# A nanobody against ribosomal protein L7/L12

A lysine closes the target chain, placing a positive side chain at the end of an exposed strand. That strand, with its neighboring strands, loops and part of a helix, forms the site considered here on bacterial 50S ribosomal protein L7/L12. The binder is a nanobody (VHH).

Target sequence: MAVAAVPGAGGGAAAGAAAAEEKTEFDVILGAAGEKKIQVIKVVRELTGLGLKEAKDLVDGAPKPVKERVTKAEADDMKKKLEEQGATVSIK

Starting nanobody: EVQLVESGGGLVQPGRSLTLSCAASGFTISDYTMGWYRQAPGKQRELVAAIIDDSTVYADSVKGRFTISRDNAKNSIYLQMNSLRPEDTALYYCAAKSYLSSDYYWGQGTQVTVSS

Structure prediction before any mutation:
């Protein structure tokens, strides 16, 4: 007799697959440098490895991306460091 | 057509308050660093305050007295100016700067005069 013909094929295990769409890469945008431009330039050099001229040009040209495709934790840390010097920062 | 239109300037006594408004049209402010700048006669234009998302910066001379804010639904920014001083007398400009396109827009300015 085919009474047991419909096995419960592990449907409960598939229900946990819905959480995959969280953003994992972030861009750190310097919005404005504020009045402590030299200190912001020093932080940009530390975060990016850019030379002094290139970092100054980035800061003078704000708003500009400072770093792209970083983790949330990295982006938050970079934002904190830049804002401590009086800059505005956006994480995208 | 891109426009930034400032309003709310005027003549006020020292210690009083004003609120400046800047309405943007032709673009959406959410992707821009928005800012207030001022220029007194014979002086260079200087940053007063800037905002991107919820991150703000102020000139030291206005910290604690001025507050920049944005309203994305009205496509506008504001500058609340408290405890005004004669030194705040200037033409105040709204500006928008994009990190995506290098666009840089200015309004025509609104005059603030702080005098007895």
């Amino acid at each position: 007799m085919a009474v047991a013909a419909v096995p419960g094929a592990g449907g409960g295990a598939a229900a946990g697959a819905a959480a995959a769409e969280e953003k994992t890469e972030f861009d750190v945008i310097l919005g404005a440098a504020g009045e402590k431009k030299i200190q912001v330039i020093k932080v940009v050099r530390e975060l990016t490895g850019l030379g002094l001229k290139e970092a100054k040009d980035l800061v003078d040209g704000a708003p500009k991306p400072v770093k792209e495709r970083v983790t949330k934790a990295e982006a938050d840390d970079m934002k904190k460091k830049l804002e401590e010097q009086g800059a505005t920062v956006s994480i995208k | 057509e891109v426009q930034l239109v400032e309003s709310g300037g005027g003549l006020v006594q020292p210690g009083r308050s004003l609120t400046l408004s800047c309405a943007a049209s032709g673009f959406t402010i959410s992707d821009y660093t928005m800012g207030w700048y001022r220029q007194a006669p014979g002086k260079q234009r200087e940053l007063v305050a800037a905002i991107i998302d919820d991150s703000t910066v102020y000139a030291d001379s206005v910290k604690g007295r001025f507050t920049i804010s944005r309203d994305n639904a009205k496509n506008s920014i504001y500058l609340q100016m408290n405890s005004l001083r004669p030194e705040d007398t200037a033409l105040y400009y709204c500006a928008a700067k994009s990190y995506l396109s290098s666009d840089y827009y200015w309004g025509q300015g609104t005059q603030v005069t702080v005098s007895s």

All structures and effects on binding described here are computed by a prediction model, and none is measured at the bench. Residues are numbered sequentially along each chain, without an antibody numbering scheme.

In the starting model, the nanobody's CDR2 loop lies along target residues T88 to K92, while CDR1 and CDR3 meet target P63. Each variant is made from the best design so far, initially the starting nanobody, and is compared with it.

## CDR2 and the terminal strand

The first replacement is D to H at position 53. Binder D53 forms a hydrogen bond with target S90 and a salt bridge with target K92. The variant ranks far lower. The model cannot place it reliably, so its contacts are unknown. Histidine is bulkier and lacks the negative charge, which suggests that it cannot take over the pairing with the lysine.

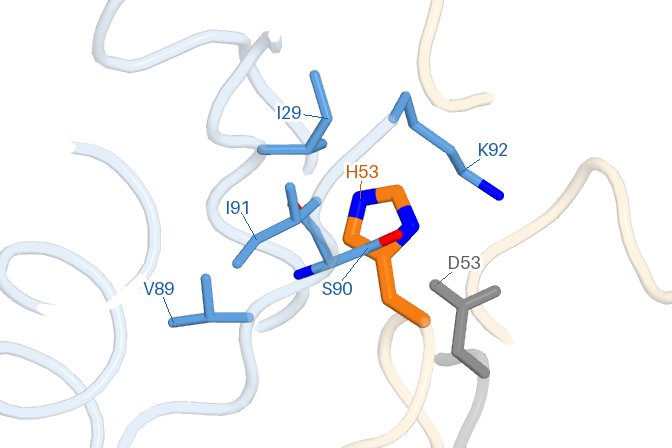
D to H at position 53 is overlaid on the earlier pose, with the old side chain gray, the new one orange, and target residues including S90 and K92 blue. These views use one predicted model apiece and draw its polar contacts as dashes; the description keeps to bonds found in a majority of the models.

The next variant combines S to H at position 55 with K to D at position 97. Binder S55 rests against target T88 and V89 and hydrogen bonds to E83 and the V89 backbone. Binder K97, in CDR3, lies against target P63. Predicted binding is greatly reduced, and no dependable complex emerges. Histidine may crowd the strand, or the short aspartate may lose the proline contact; the two effects cannot be separated.

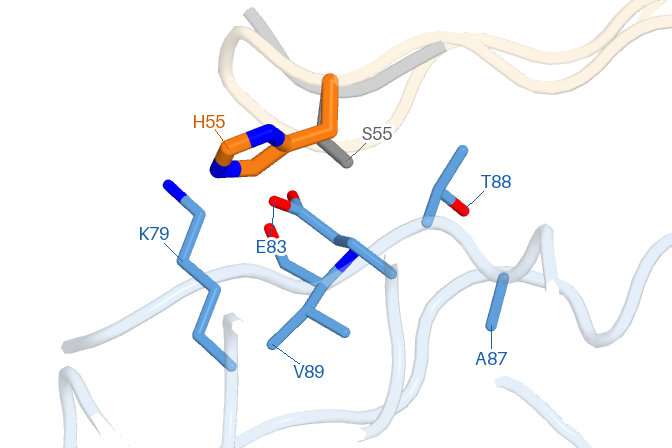
S to H at position 55 is overlaid on the earlier pose near target E83, T88 and V89.

## CDR3 and the proline loop

K to F at position 97 exchanges the lysine beside target P63 for an aromatic ring. By the model, this nanobody is much less likely to bind, and its placement is uncertain. Aromatic rings often stack well on proline, but this spot may suit a slender, flexible chain, or its positive charge, better.

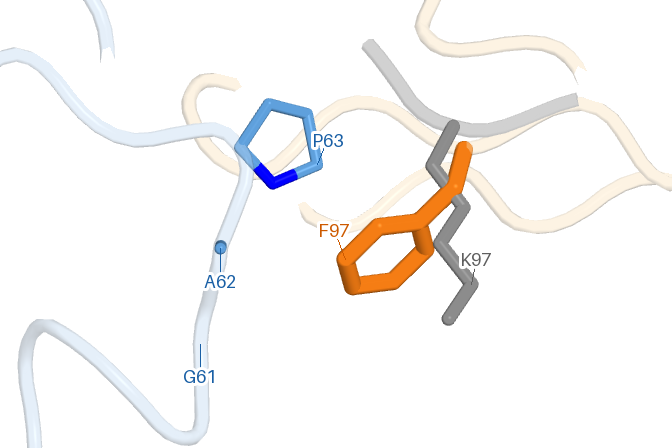
K to F at position 97 is set on the earlier pose beside target G61, A62 and P63.

Y to A at position 99 trims a binder tyrosine that contacts target I29, P63 and K92. The variant ranks lower and has no well-defined position on the target. A methyl group probably cannot span the surface that the ring covers between the proline loop and the terminal lysine.

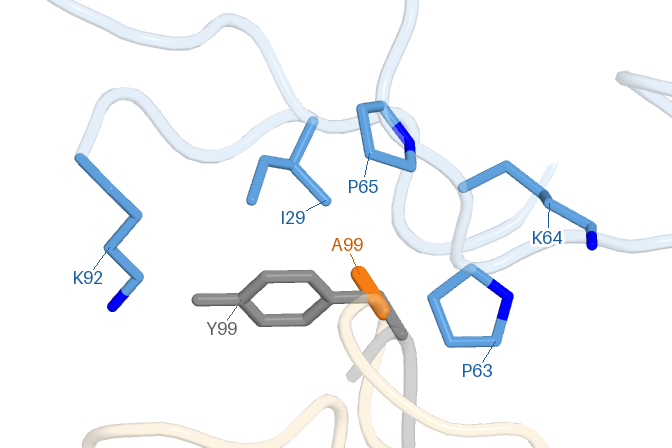
Y to A at position 99 is shown with target I29, P63 and K92.

## Across the face of the strands

D to Q at position 53 puts a neutral amide in place of the acid that meets target S90 and K92. Predicted binding falls sharply, leaving no trustworthy contacts to inspect. Glutamine can still form hydrogen bonds, so that ability alone seems insufficient without aspartate's charge or shorter reach.

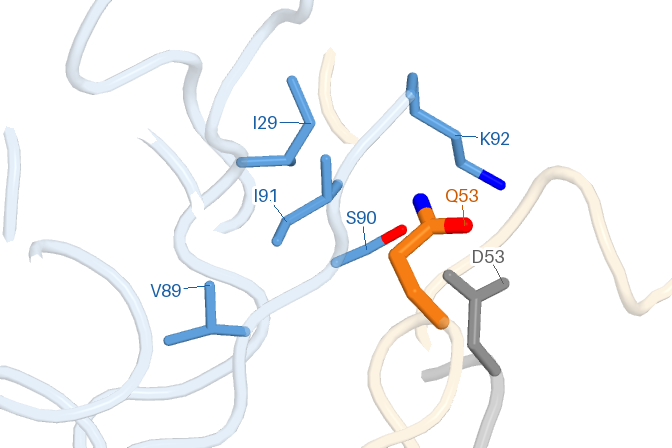
D to Q at position 53 is superimposed on the earlier pose near target S90 and K92.

I to Q at position 52 comes together with K to L at position 97. Binder I52 sits against target G31, T88, V89 and S90, and binder K97 against target P63. The pair is less likely to bind, by the model, which settles on no clear arrangement. A polar amide may be costly to bury against the strands, and leucine may be a poor substitute for lysine, but neither replacement is tested alone.

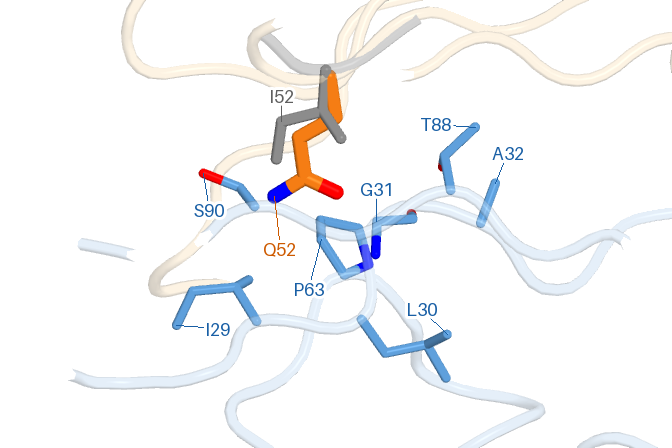
I to Q at position 52 is overlaid on the earlier pose among target G31, T88 and S90.

I to R at position 52 places a long, charged side chain where isoleucine covers target G31 and T88 to S90. This variant ranks far lower, with its geometry unresolved. Shielding a charge from water is expensive unless a partner compensates, so the patch plausibly prefers a compact hydrophobic residue. The glutamine variant is consistent with that reading.

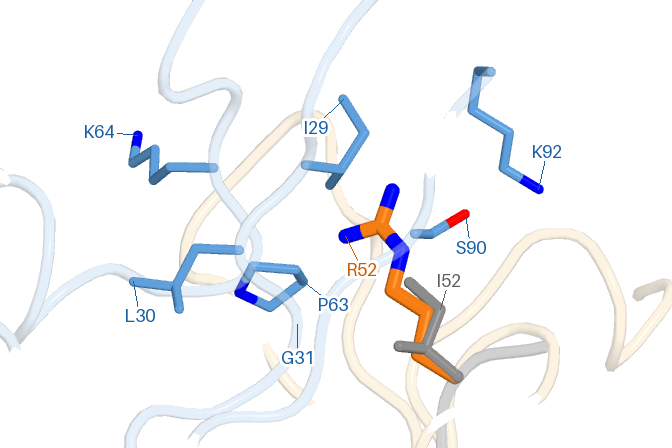
I to R at position 52 is set on the earlier pose near target G31, P63, S90 and K92.

Y to V at position 99 offers target I29, P63 and K92 a small branched side chain instead of the ring. Predicted binding is strongly reduced, and the model gives no reliable structure for the complex. Both valine and alanine lack tyrosine's reach and flat face, a likely shared cause. The contacts do not explain why valine costs more.

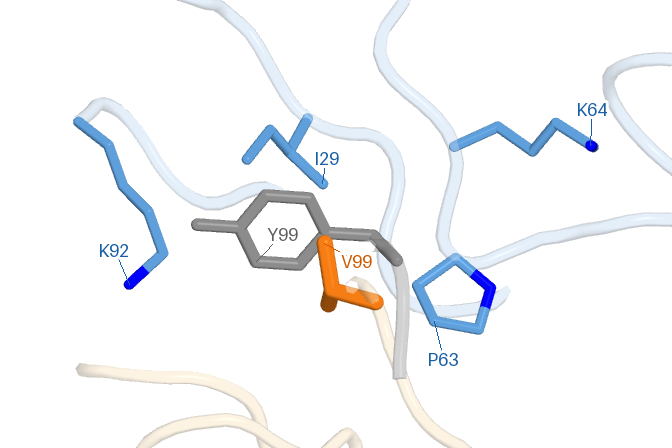
Y to V at position 99 appears with target I29, P63, K64 and K92.

## Along the strand from target T88

One variant joins S to G at position 55 with V to E at position 57. Binder S55 hydrogen bonds to target E83 and V89, while binder V57 touches target G34 and T88. The result ranks far lower and cannot be positioned with confidence. Glycine removes the hydroxyl and loosens the backbone, and glutamate brings charge to a packing contact. Either could be responsible.

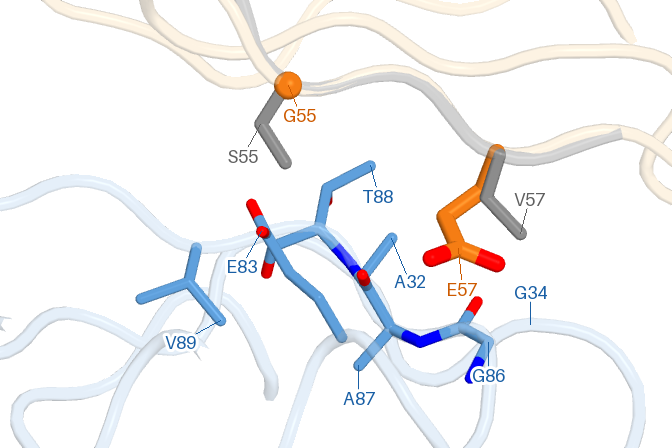
S to G at position 55 and V to E at position 57 are overlaid on the earlier pose near target G34, E83, T88 and V89.

S to V at position 55 changes only the serine facing target E83, T88 and V89. The model finds binding much less likely and offers no firm view of the new contacts. Valine is branched and has no hydroxyl, so lost hydrogen bonding and crowding are both plausible. This single replacement supports a role for the serine itself.

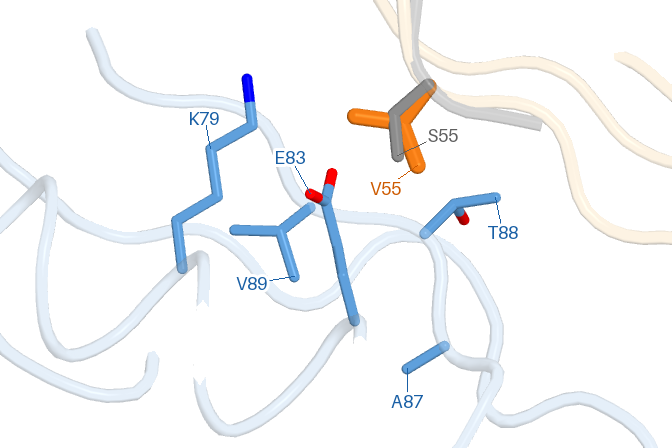
S to V at position 55 is superimposed on the earlier pose beside target E83, T88 and V89.

A to L at position 50 enlarges a binder residue that only grazes target A32 and T88. Predicted binding is greatly reduced, with no convincing placement. A light contact need not mean spare room: leucine may push the strand away or disturb neighboring nanobody side chains.

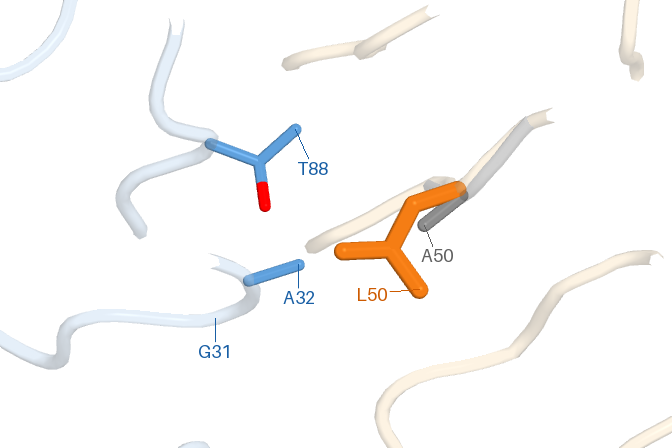
A to L at position 50 is set on the earlier pose with target G31, A32 and T88.

D to R at position 53 reverses the charge of the residue paired with target S90 and K92. The variant ranks far lower, and its contacts remain undetermined. Repulsion from the lysine may contribute, although the histidine and glutamine variants suggest that losing aspartate is already enough.

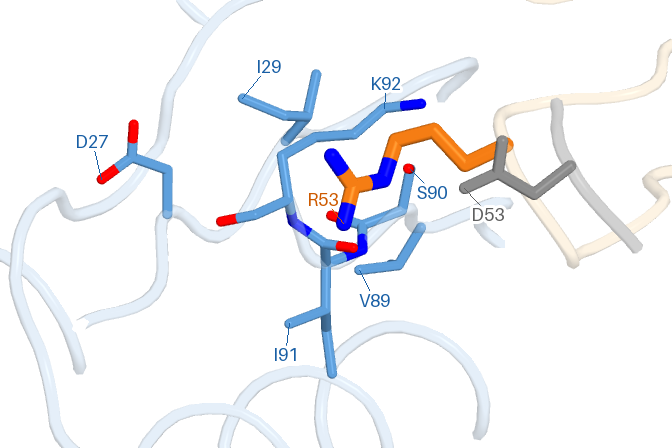
D to R at position 53 is overlaid on the earlier pose near target D27, S90 and K92.

## The flanking loops and the CDR2 turn

S to D at position 30, in CDR1, accompanies L to R at position 100, in CDR3. Binder S30 just brushes target K92, and binder L100 has no lasting contact with the target. Predicted binding is improved, and both replacements pass into the best design so far. D30 still only brushes K92, and R100 finds no steady partner, so direct contacts do not explain the gain. Longer-range attraction to the lysine or a change in loop shape is possible, but neither replacement can be credited alone.

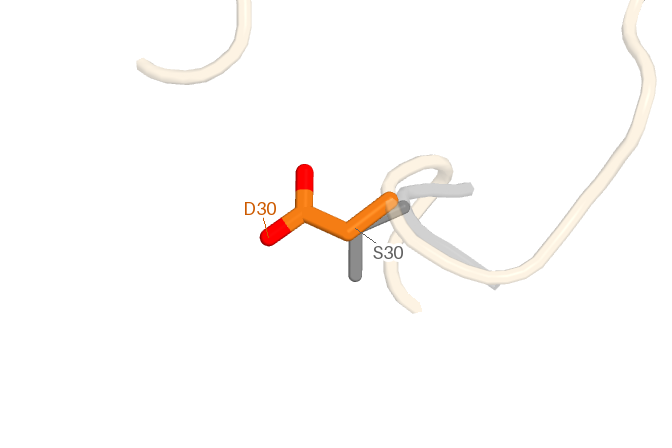
S to D at position 30 is shown with no target residue near enough to draw.

S to D at position 55 is then paired with S to G at position 98. Binder S55 hydrogen bonds to target E83 and the V89 backbone, and binder S98 makes glancing contact with target P63. The variant ranks lower than the best design so far, and its orientation is unclear. Aspartate could repel E83, in keeping with a preference for serine here, but glycine could also make CDR3 too flexible.

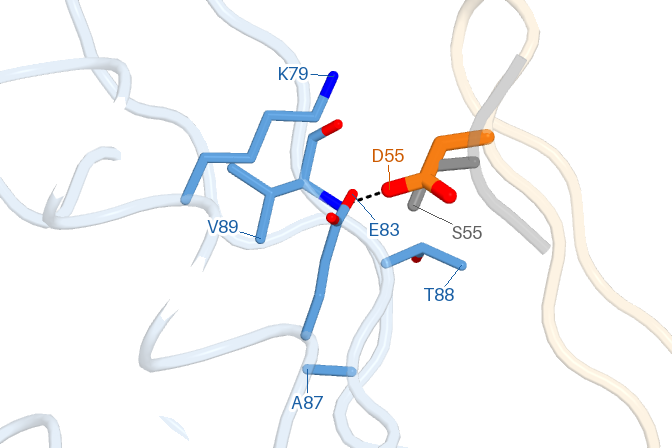
S to D at position 55 appears with target K79, E83, T88 and V89.

Y to K at position 104 alters a CDR3 residue that has no persistent contact with the target. By the model, the variant is more likely to bind, and it becomes the best design so far. Binder K104 makes no persistent contact either, so the contacts leave this outcome unexplained. An indirect effect on CDR3 shape or surface charge is one possibility.

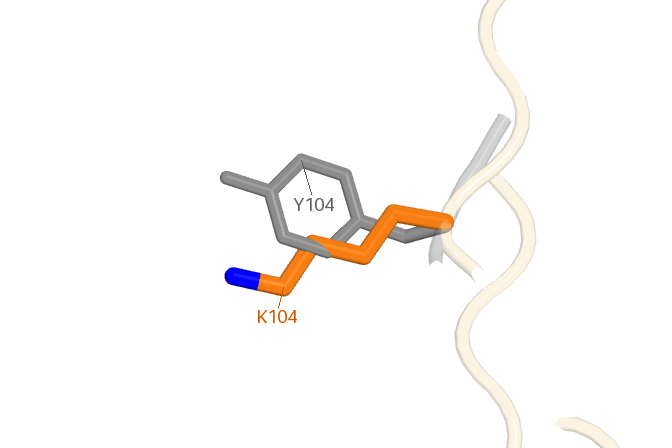
Y to K at position 104 is shown with no target residue in drawing range.

## CDR2 at either end of the strand

D to S at position 53 substitutes a small hydroxyl side chain for the acid that engages target S90 and K92. Predicted binding drops steeply, and the complex is poorly defined. Because serine is small, excess bulk cannot account for every result at this position. All the replacements tried here remove the carboxylate, which points to the salt bridge and its accompanying hydrogen bond as the likely requirement.

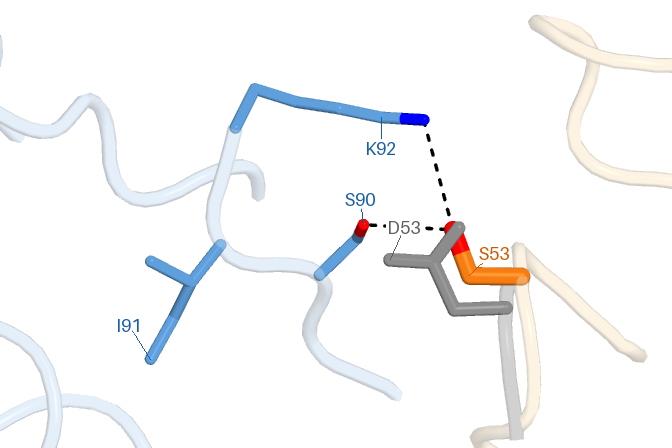
D to S at position 53 is shown beside target S90, I91 and K92.

V to M at position 57 lengthens a binder side chain that, in the best design so far, rests only on target T88. The variant ranks higher, and the replacement is kept. M57 contacts both T88 and G34 of the target, regaining a contact that valine makes in the starting model. Glycine has no side chain to cover its backbone, and flexible, nonpolar methionine may lie well across that open surface.

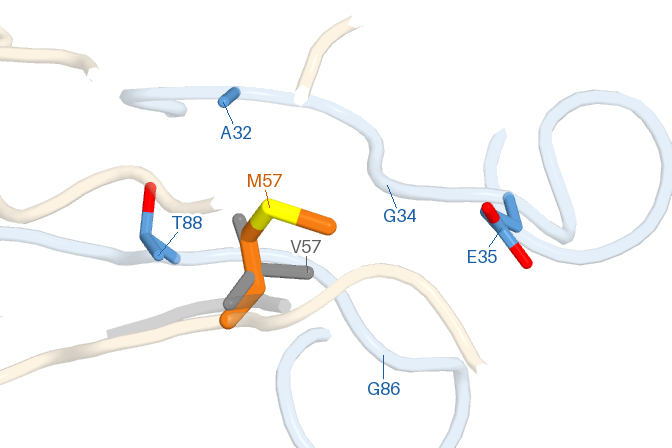
V to M at position 57 appears with target A32, G34, E35, G86 and T88.

## The whole interface

The best design overall carries S to D at position 30, V to M at position 57, L to R at position 100 and Y to K at position 104. It ranks far higher than the starting nanobody, and the model is confident of its interface.

Final nanobody: EVQLVESGGGLVQPGRSLTLSCAASGFTIDDYTMGWYRQAPGKQRELVAAIIDDSTMYADSVKGRFTISRDNAKNSIYLQMNSLRPEDTALYYCAAKSYRSSDKYWGQGTQVTVSS

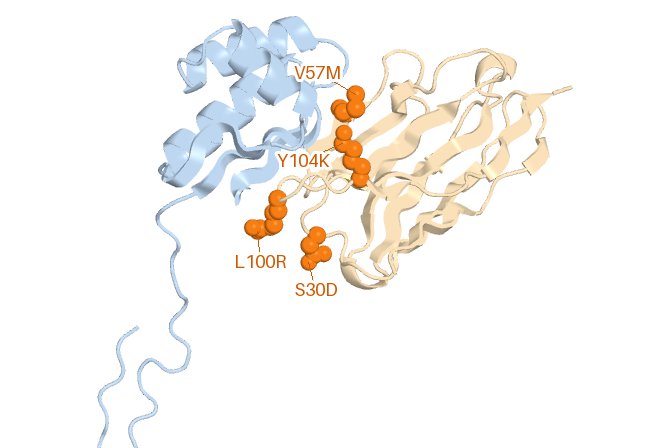
The final complex shows the target in pale blue and the binder in pale orange, with side chains that differ from the start as orange spheres.

The predictions favor a CDR2 closely matched to the target's terminal strand. This means aspartate at binder position 53 for target S90 and K92, serine at 55 for target E83 and the V89 backbone, and a compact hydrophobic residue such as isoleucine at 52. Position 50 does better with alanine than leucine, while 57 benefits from methionine's reach across target G34 and T88. In CDR3, the model prefers lysine at 97 against target P63 and a broad tyrosine ring at 99 over target I29, P63 and K92.

Other contacts belong to the final model but are untested by replacement. Binder D31 forms a salt bridge with target K92, and binder T33 hydrogen bonds to the backbone of target G31 while touching P63. Framework residue D60 makes a backbone hydrogen bond to target E35, despite their like charges.

The predictions argue against removing the acid at 53, giving up the serine at 55, adding bulk at 50, putting a charge at 52, placing phenylalanine at 97 or shrinking the ring at 99. They favor keeping this central set intact and making changes around it, with a flexible nonpolar side chain at 57 and charged residues on the periphery, as with D30 and R100 together and K104.